Scientist: The target is competence protein ComFB from Paenibacillus ferrarius: MVELLENLEEVLIGDEGVLISLRMGDGLNKGKVEEACTILDKLAIMWSETDSIPKKAVDLFINIYPVLMTSQEHYSEHEAREIMDAADQLMIKVINCVNP

The starting nanobody, numbered sequentially along its chain, is: QVQLQESGGGLVQAGGSLRLSCAASGRIDSKFVFAWFRQTPGKEREFVAAISWGRGRTLYADSVKGRLTISRGNAKNTVSLQMNVLKPDDTAVYYCAAVNVEEDDDYVYWGQGTQVTVSS

Predicted complex (target, then binder):
């Protein structure tokens, strides 16, 4: 689980991470979006029977949607749609991690 | 304090089915997650499927979706892995694993493994 959360951090804000690539103007890293969704699914089952999640997880989660929402404004109409689709996909997975 | 014992492995022809069982002894409560892993010689253990004990949520590796089903077994404190449409690539030692998620952040209880061999 600690390794899973570290991997999620790398996929989101590490080198060529989803949030970093968008902020740097390098576009949507679709491969890393898929990796993030896989990791989030694993975290959701490991947290399904707990009453809390780590603060690092909360810090990562609260930045996903705002970064994607802000970033899509600086991309083409087509890429903006892809960015917002990824945002929806990621947030569904995040919701599964935090639902009671 | 929890012990896991797998059973149900064996030899089966491709396209066939096999049902693995994992019996857990000790205190099992709603905070447990159980999983199946598999390992072929020379490779690292590969996640197969997991089930949470309280809510009954399941997760499957992409390589086994639609063919393998993890569930609570018929006996108390057992987990089953129903394996359908088996392929030679499914040949491996299958391990049952468990964790109490209030106590640990990774699987800490492991069985001895049961061999599954799928012949062509």
């Amino acid at each position: 689980m600690v390794e899973l959360l570290e991997n999620l951090e790398e996929v989101l804000i590490g080198d060529e991470g989803v949030l970093i690539s968008l902020r740097m103007g390098d576009g949507l890293n679709k491969g890393k979006v898929e990796e993030a969704c896989t990791i989030l699914d694993k975290l959701a089952i490991m947290w399904s029977e707990t009453d809390s999640i780590p603060k690092k997880a909360v810090d990562l989660f609260i930045n996903i949607y705002p970064v994607l929402m802000t970033s899509q404004e600086h991309y083409s109409e087509h890429e903006a749609r892809e960015i917002m689709d990824a945002a929806d996909q990621l947030m569904i997975k995040v919701i599964n991690c935090v639902n009671p | 304090q929890v012990q896991l014992q797998e059973s149900g492995g064996g030899l089966v022809q491709a396209g066939g089915s096999l049902r693995l069982s994992c019996a857990a002894s000790g205190r099992i409560d709603s905070k447990f997650v159980f999983a199946w892993f598999r390992q072929t010689p020379g490779k690292e253990r590969e996640f197969v499927a997991a089930i949470s004990w309280g809510r009954g949520r399941t997760l499957y590796a992409d390589s086994v979706k639609g063919r393998l089903t993890i569930s609570r077994g018929n006996a108390k404190n057992t987990v089953s892995l129903q394996m359908n449409v088996l392929k030679p690539d499914d040949t491996a030692v299958y391990y049952c694993a468990a964790v109490n998620v209030e106590e640990d952040d990774d699987y800490v209880y492991w069985g001895q493994g049961t061999q599954v061999t799928v012949s062509s």

Colleague: Every structure and binding outcome here is a computed prediction, with nothing measured.

Scientist: What does S30->T + K31->E in the nanobody's CDR1 do?

Colleague: Predicted binding is weaker. The binder's K31 lies against the target's E49 and hydrogen bonds to its backbone, while S30 only grazes that residue. The mutant has no reliable placement on the target. A glutamate beside E49 could be repelled, though the two substitutions can't be judged separately.

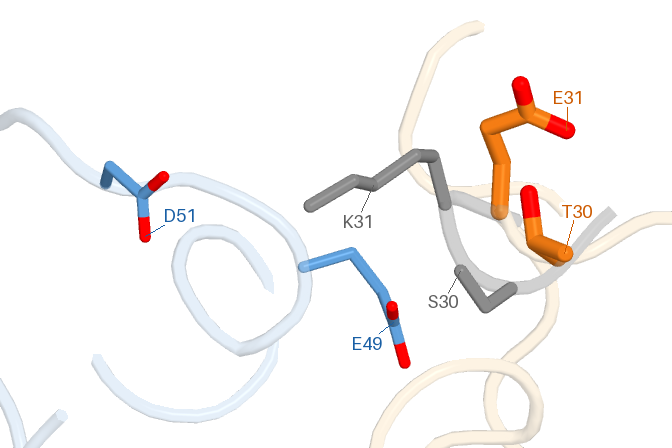
Binder substitutions S30->T + K31->E near target E49 and D51, with old side chains gray, new ones orange and target residues blue. In every panel, a dashed line is a polar contact in that particular model; a bond that most other predictions lack is treated as absent in the text.

Scientist: And W53->V, in CDR2?

Colleague: That is expected to hurt. W53 makes only glancing contact with the target's E49, yet with valine the complex can't be modelled with confidence. So faint a contact doesn't explain the result.

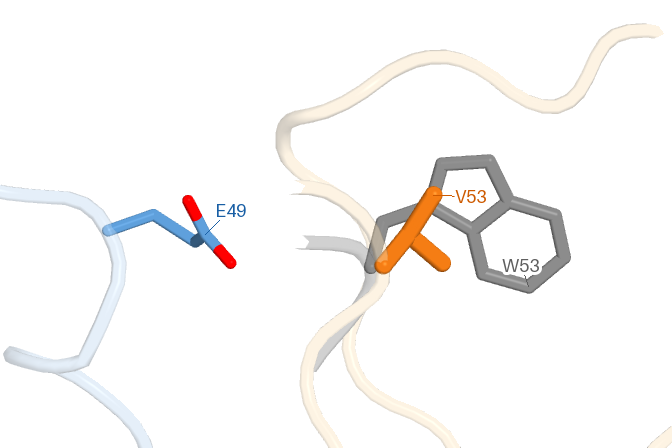
W53->V beside target E49.

Scientist: How about K31->N + R55->H?

Colleague: It is a poorer predicted binder, with an uncertain pose. The binder's R55, in CDR2, rests against target S48, E49 and P100 and hydrogen bonds to the backbone of N99 and P100. Both replacements are shorter and largely uncharged, so they may lack the reach and charge that suit the area around E49.

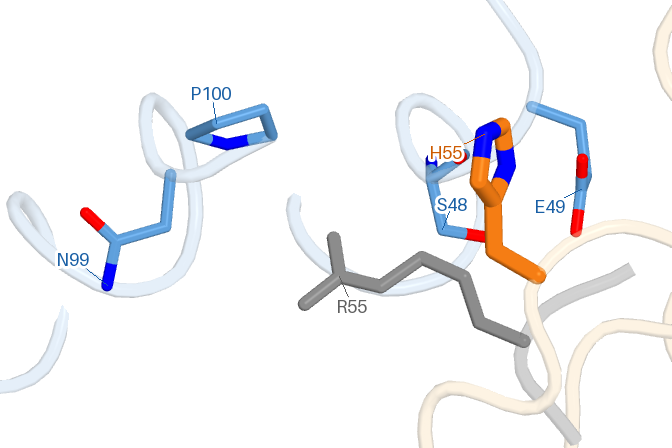
R55->H with target S48, E49, N99 and P100.

Scientist: What happens with Y107->V in CDR3?

Colleague: Predicted binding is much weaker. The tyrosine lies against the target's M46, and without it no convincing pose emerges. Methionine sulfur interacts well with aromatic rings, and valine probably offers too little surface to stand in.

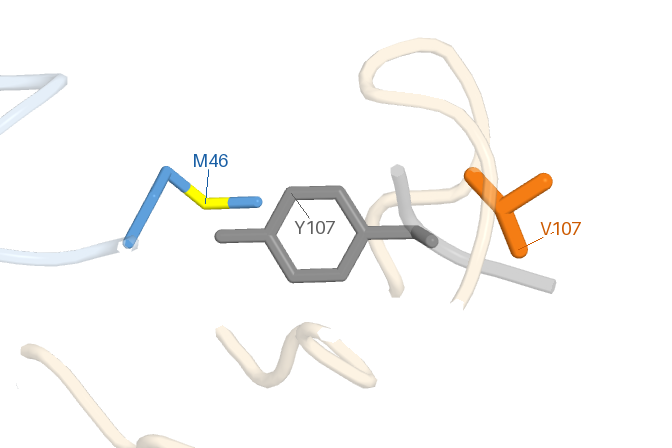
Y107->V next to target M46.

Scientist: And D104->F + D106->Y, in the same loop?

Colleague: This is expected to be a far weaker binder. Both aspartates brush the target's M1, and D106 also brushes M46. The mutant can't be placed reliably, and those light contacts don't say why. Trading two charges for bulky rings might disturb the loop.

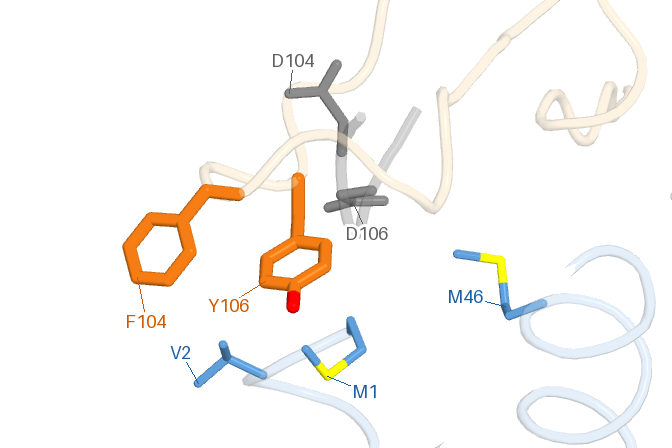
D104->F + D106->Y near target M1, V2 and M46.

Scientist: What about R57->K + L59->V in CDR2?

Colleague: Predicted binding is stronger, so this mutant replaces the starting design as the incumbent. R57 hydrogen bonds to the backbone of target N96. Lysine keeps that bond, adds bonds to the backbone and side chain of N99, and lies against S48 and N96. At binder position 59, valine keeps leucine's contact with target D41 and I45 but gives up K42.

Elsewhere, the binder's A50 meets I45, and its R55 gains a salt bridge to E49 and a bond to the T50 backbone. Binder K31, S52 and D105 lose some contact. The smaller side chains may let CDR2 settle more snugly, but neither earns the credit alone.

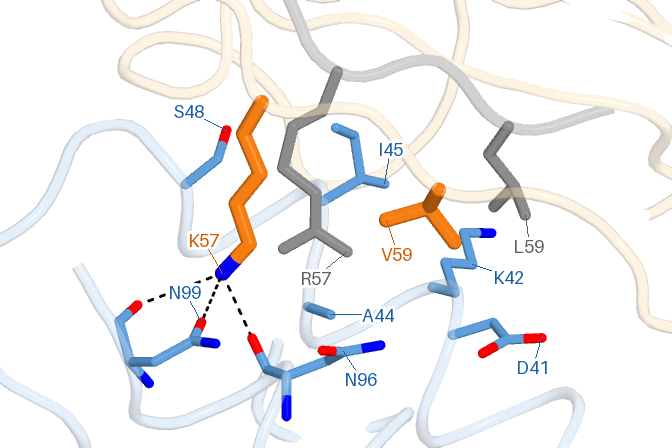
R57->K + L59->V among target D41, K42, A44, I45, S48, N96 and N99.

Scientist: Building on that, what does K31->T + Y107->K give?

Colleague: A much poorer predicted binder, with no dependable pose. The substitutions affect both K31's hydrogen bond to the target's E49 backbone and the ring that covers target M46. A charged lysine seems a poor partner for methionine, which fits the Y107->V result, though threonine may share the blame.

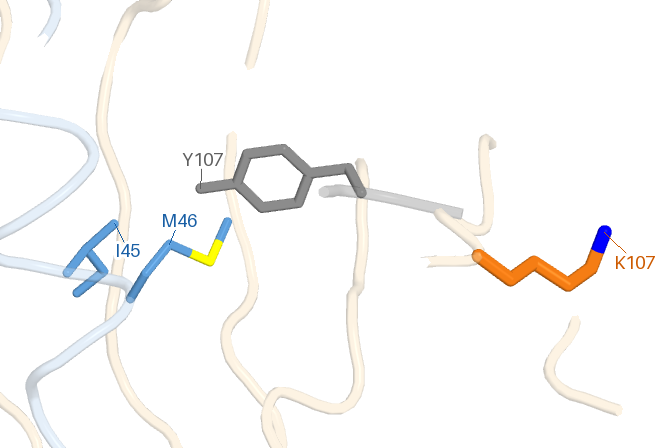
Y107->K laid onto the earlier design's pose, near target I45 and M46.

Scientist: And A50->G + W53->V, both in CDR2?

Colleague: The pair is expected to help, and both substitutions join the incumbent. Glycine only skims the target's I45, where alanine sat against it, and V53 grazes E49 much as tryptophan did. The gains come nearby: the binder's framework residue F47 now meets target K42 and I45, and V59 reaches A44. Salt bridges from binder R55 to E49 and from binder D106 to K42 go, as does a bond from D105 to the M1 backbone.

Removing the methyl group may let the target helix nestle closer. W53->V alone lowers predicted binding in the starting design, which points toward glycine, but the background differs, so that remains an inference.

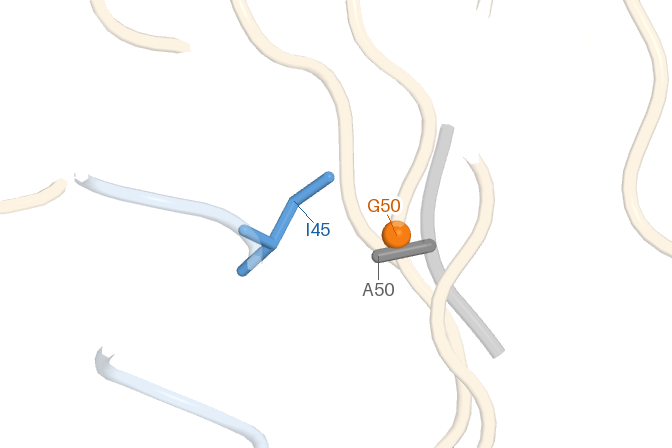
A50->G beside target I45.

Scientist: What comes of R55->Y + K57->F?

Colleague: Predicted binding is far weaker. In the incumbent, R55 hydrogen bonds to the backbone of target S48 and T50 and forms a salt bridge with D51. Tyrosine keeps only the contacts with E49. Phenylalanine lies against target A44, S48 and N96 but can't make lysine's hydrogen bonds to N96 and N99, and binder V59 loses A44. This patch appears to favor positively charged donors over aromatic bulk.

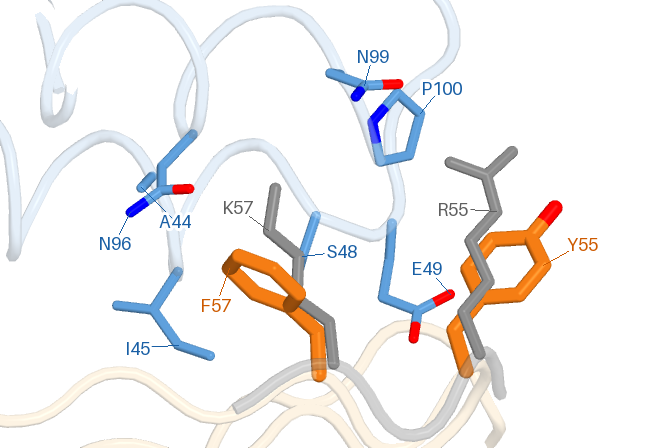
R55->Y + K57->F with target A44, I45, S48, E49, N96, N99 and P100.

Scientist: How does K31->I + S52->D fare?

Colleague: It is expected to hurt badly. Isoleucine loses K31's bond to the target's E49 backbone and finds no lasting partner. The binder's S52, in CDR2, hydrogen bonds to E49, whereas aspartate bonds to S48 and puts a negative charge close to that glutamate. Binder F32 picks up contact with E49, but R55 lets go of it and F47 leaves I45. Charge repulsion plausibly adds to the lost bonds.

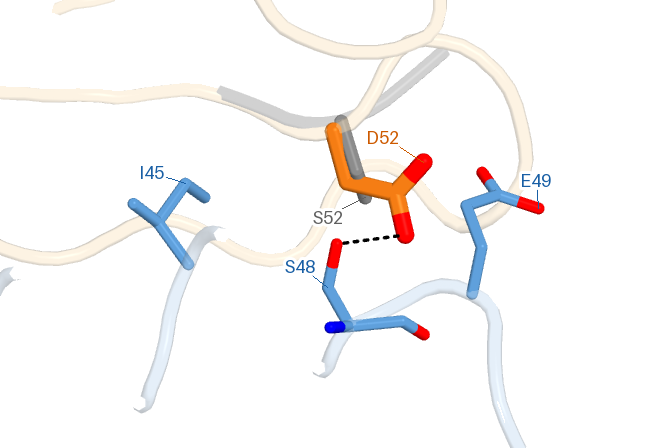
S52->D near target I45, S48 and E49.

Scientist: And G50->T by itself?

Colleague: That is expected to be a much weaker binder, and its pose is unresolved. G50 sits just at the edge of the target's I45. A branched side chain probably has no room there, and as a lone substitution it shows how sensitive the position is.

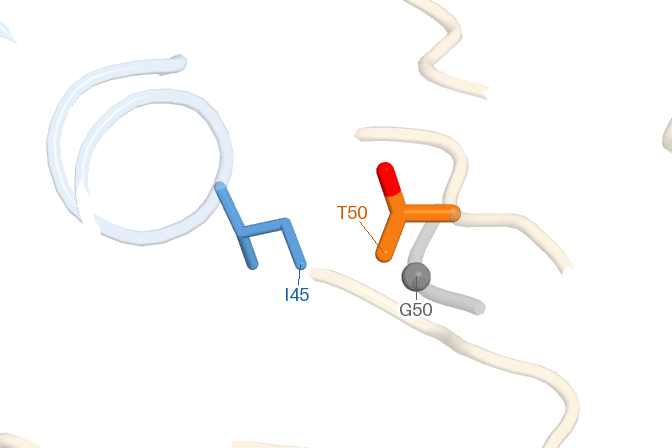
G50->T beside target I45.

Scientist: What about S52->T + G54->V in CDR2?

Colleague: Predicted binding is much weaker. Threonine keeps the hydrogen bond to target E49 and adds contact with I45, but valine loses the bond that G54's backbone makes to E49. Binder F37 gains target K42, while K31 loses the E49 backbone, F47 loses I45 and R55 loses its salt bridge to D51. Glycine allows backbone angles that valine disfavors, so the turn may be distorted.

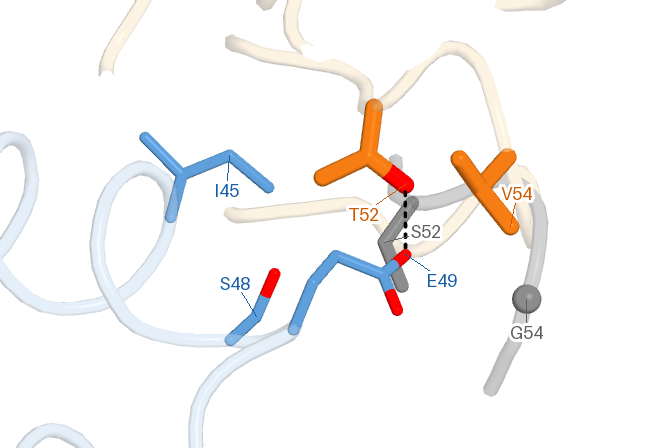
S52->T + G54->V with target I45, S48 and E49.

Scientist: And K31->I + G50->D?

Colleague: It makes a far poorer predicted binder, with no trustworthy pose. Isoleucine has no side-chain donor to replace K31's bond to the target's E49 backbone. Aspartate would bring both bulk and charge up against the nonpolar target residue I45. Either could be responsible.

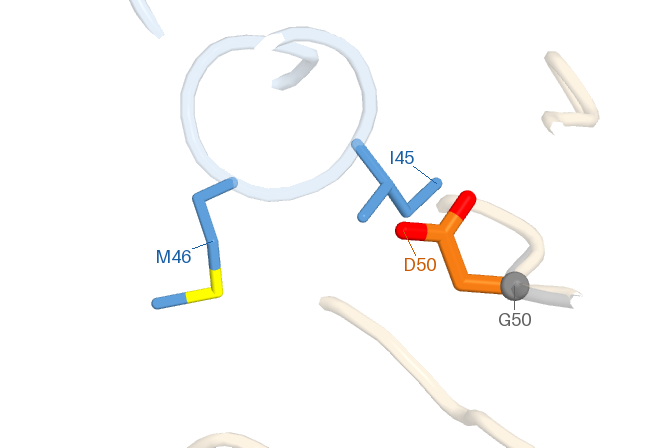
G50->D laid onto the earlier design's pose, near target I45 and M46.

Scientist: What does V108->A do in CDR3?

Colleague: Predicted binding is stronger, and the incumbent now carries it. Neither valine nor alanine stays in contact with the target, so the contacts don't explain the gain. An indirect effect on the loop, perhaps through the binder's neighboring Y107, is only a guess.

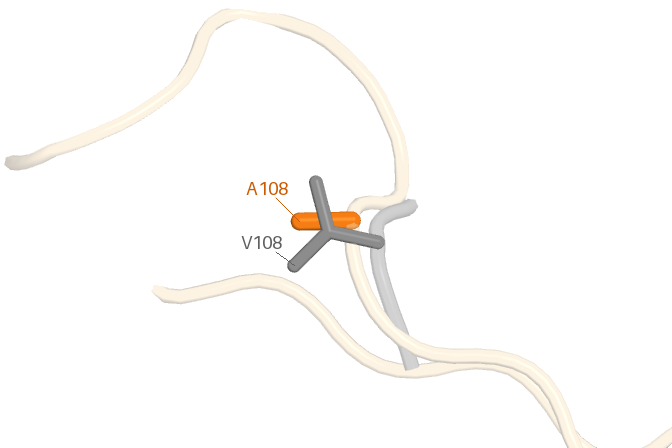
V108->A, with no target residue close enough to be drawn.

Scientist: How about S52->P + R55->E?

Colleague: This is expected to hurt a great deal. Proline lies against target I45 and E49 but lacks serine's hydrogen bond. Glutamate hardly reaches E49 and gives up arginine's bonds to S48, E49 and T50, along with the D51 salt bridge. Binder K31 and F47 also lose contacts, and new ones from F37 and V101 evidently don't compensate. An acid seems ill suited to this already acidic target loop.

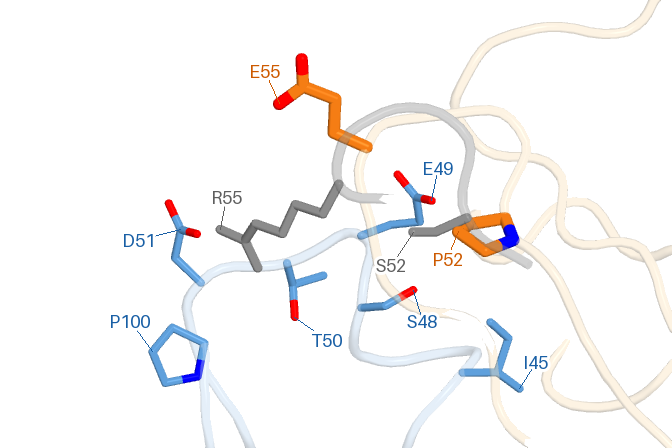
S52->P + R55->E among target I45, S48, E49, T50, D51 and P100.

Scientist: And G50->A + V59->L, restoring two starting residues?

Colleague: The mutant is a much poorer predicted binder. Alanine only skims target I45, as glycine does. Leucine keeps I45 and reaches N96 but loses D41 and A44. Binder F47 comes away from D41 and K42, and R55 loses its bond to the S48 backbone, although K57 and V101 gain contacts. The added bulk may hold the helix off the binder, but the two effects can't be separated.

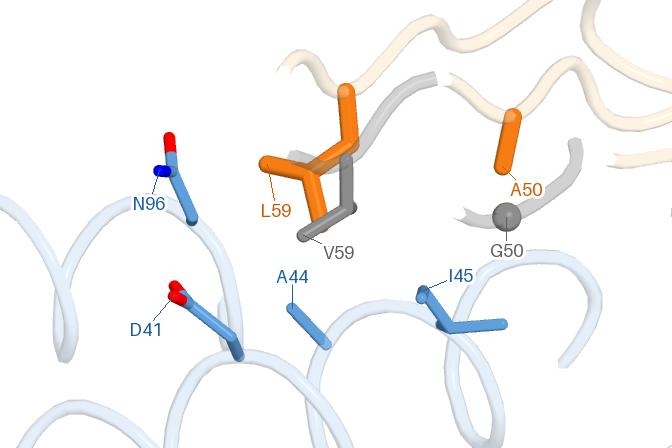
G50->A + V59->L with target D41, A44, I45 and N96.

Scientist: What about V101->R + D106->H in CDR3?

Colleague: Predicted binding is far weaker. V101 lightly touches target M46, E49 and T50, while arginine leans on M46 and makes no salt bridge with E49. Histidine brushes M46, as aspartate does, and also M1. Farther off, binder K31 loses its bond to the E49 backbone and K57 loses one to N96. That suggests a shifted pose, though the local contacts don't show why.

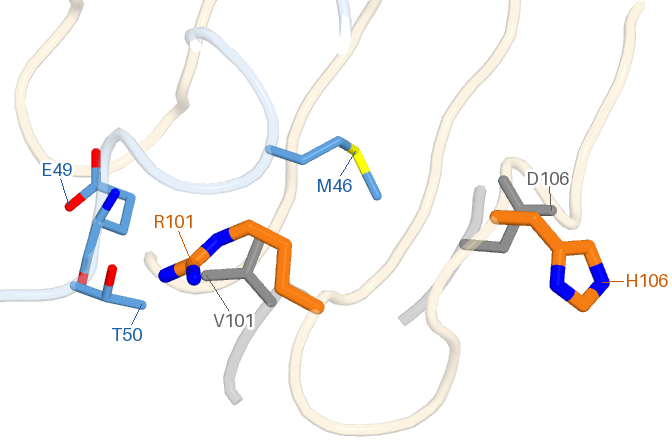
V101->R + D106->H near target M46, E49 and T50.

Scientist: Which design comes out best overall?

Colleague: The one carrying A50->G + W53->V + R57->K + L59->V + V108->A. It is expected to be a far stronger binder than the start, and its interface is modelled with confidence.

Its sequence is: QVQLQESGGGLVQAGGSLRLSCAASGRIDSKFVFAWFRQTPGKEREFVAGISVGRGKTVYADSVKGRLTISRGNAKNTVSLQMNVLKPDDTAVYYCAAVNVEEDDDYAYWGQGTQVTVSS

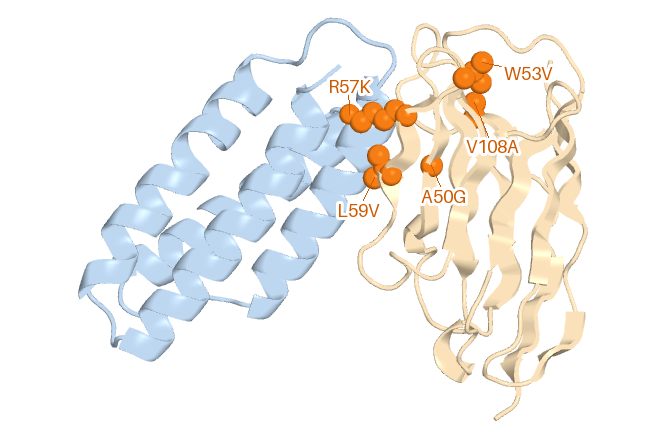
The whole final complex, with the target pale blue, the binder pale orange and side chains that differ from the start as orange spheres.

Scientist: So what does this target want from a binder?

Colleague: The predictions favor hydrogen bonds and positive charge around the target's E49 and D51, supplied by the binder's K31, a small polar S52, the backbone of G54 and a long R55. Binder K57 adds a donor for target N96 and N99.

Along the target helix from D41 to M46, they favor close nonpolar contact. Binder V33, F47 and a compact V59 cover I45, with glycine at 50 leaving room, while V99 and the aromatic Y107 cover M46. At the edges, binder D105 meets target M1, and framework D62 pairs with target Q89 and K93 despite lying near the like-charged D41.

The predictions disfavor enlarging binder position 50 or losing the ring at 107. Judging from paired substitutions, they also disfavor acids facing E49, aromatics in place of the donors at 55 and 57, and bulkier residues at 54, 101, 104 and 106.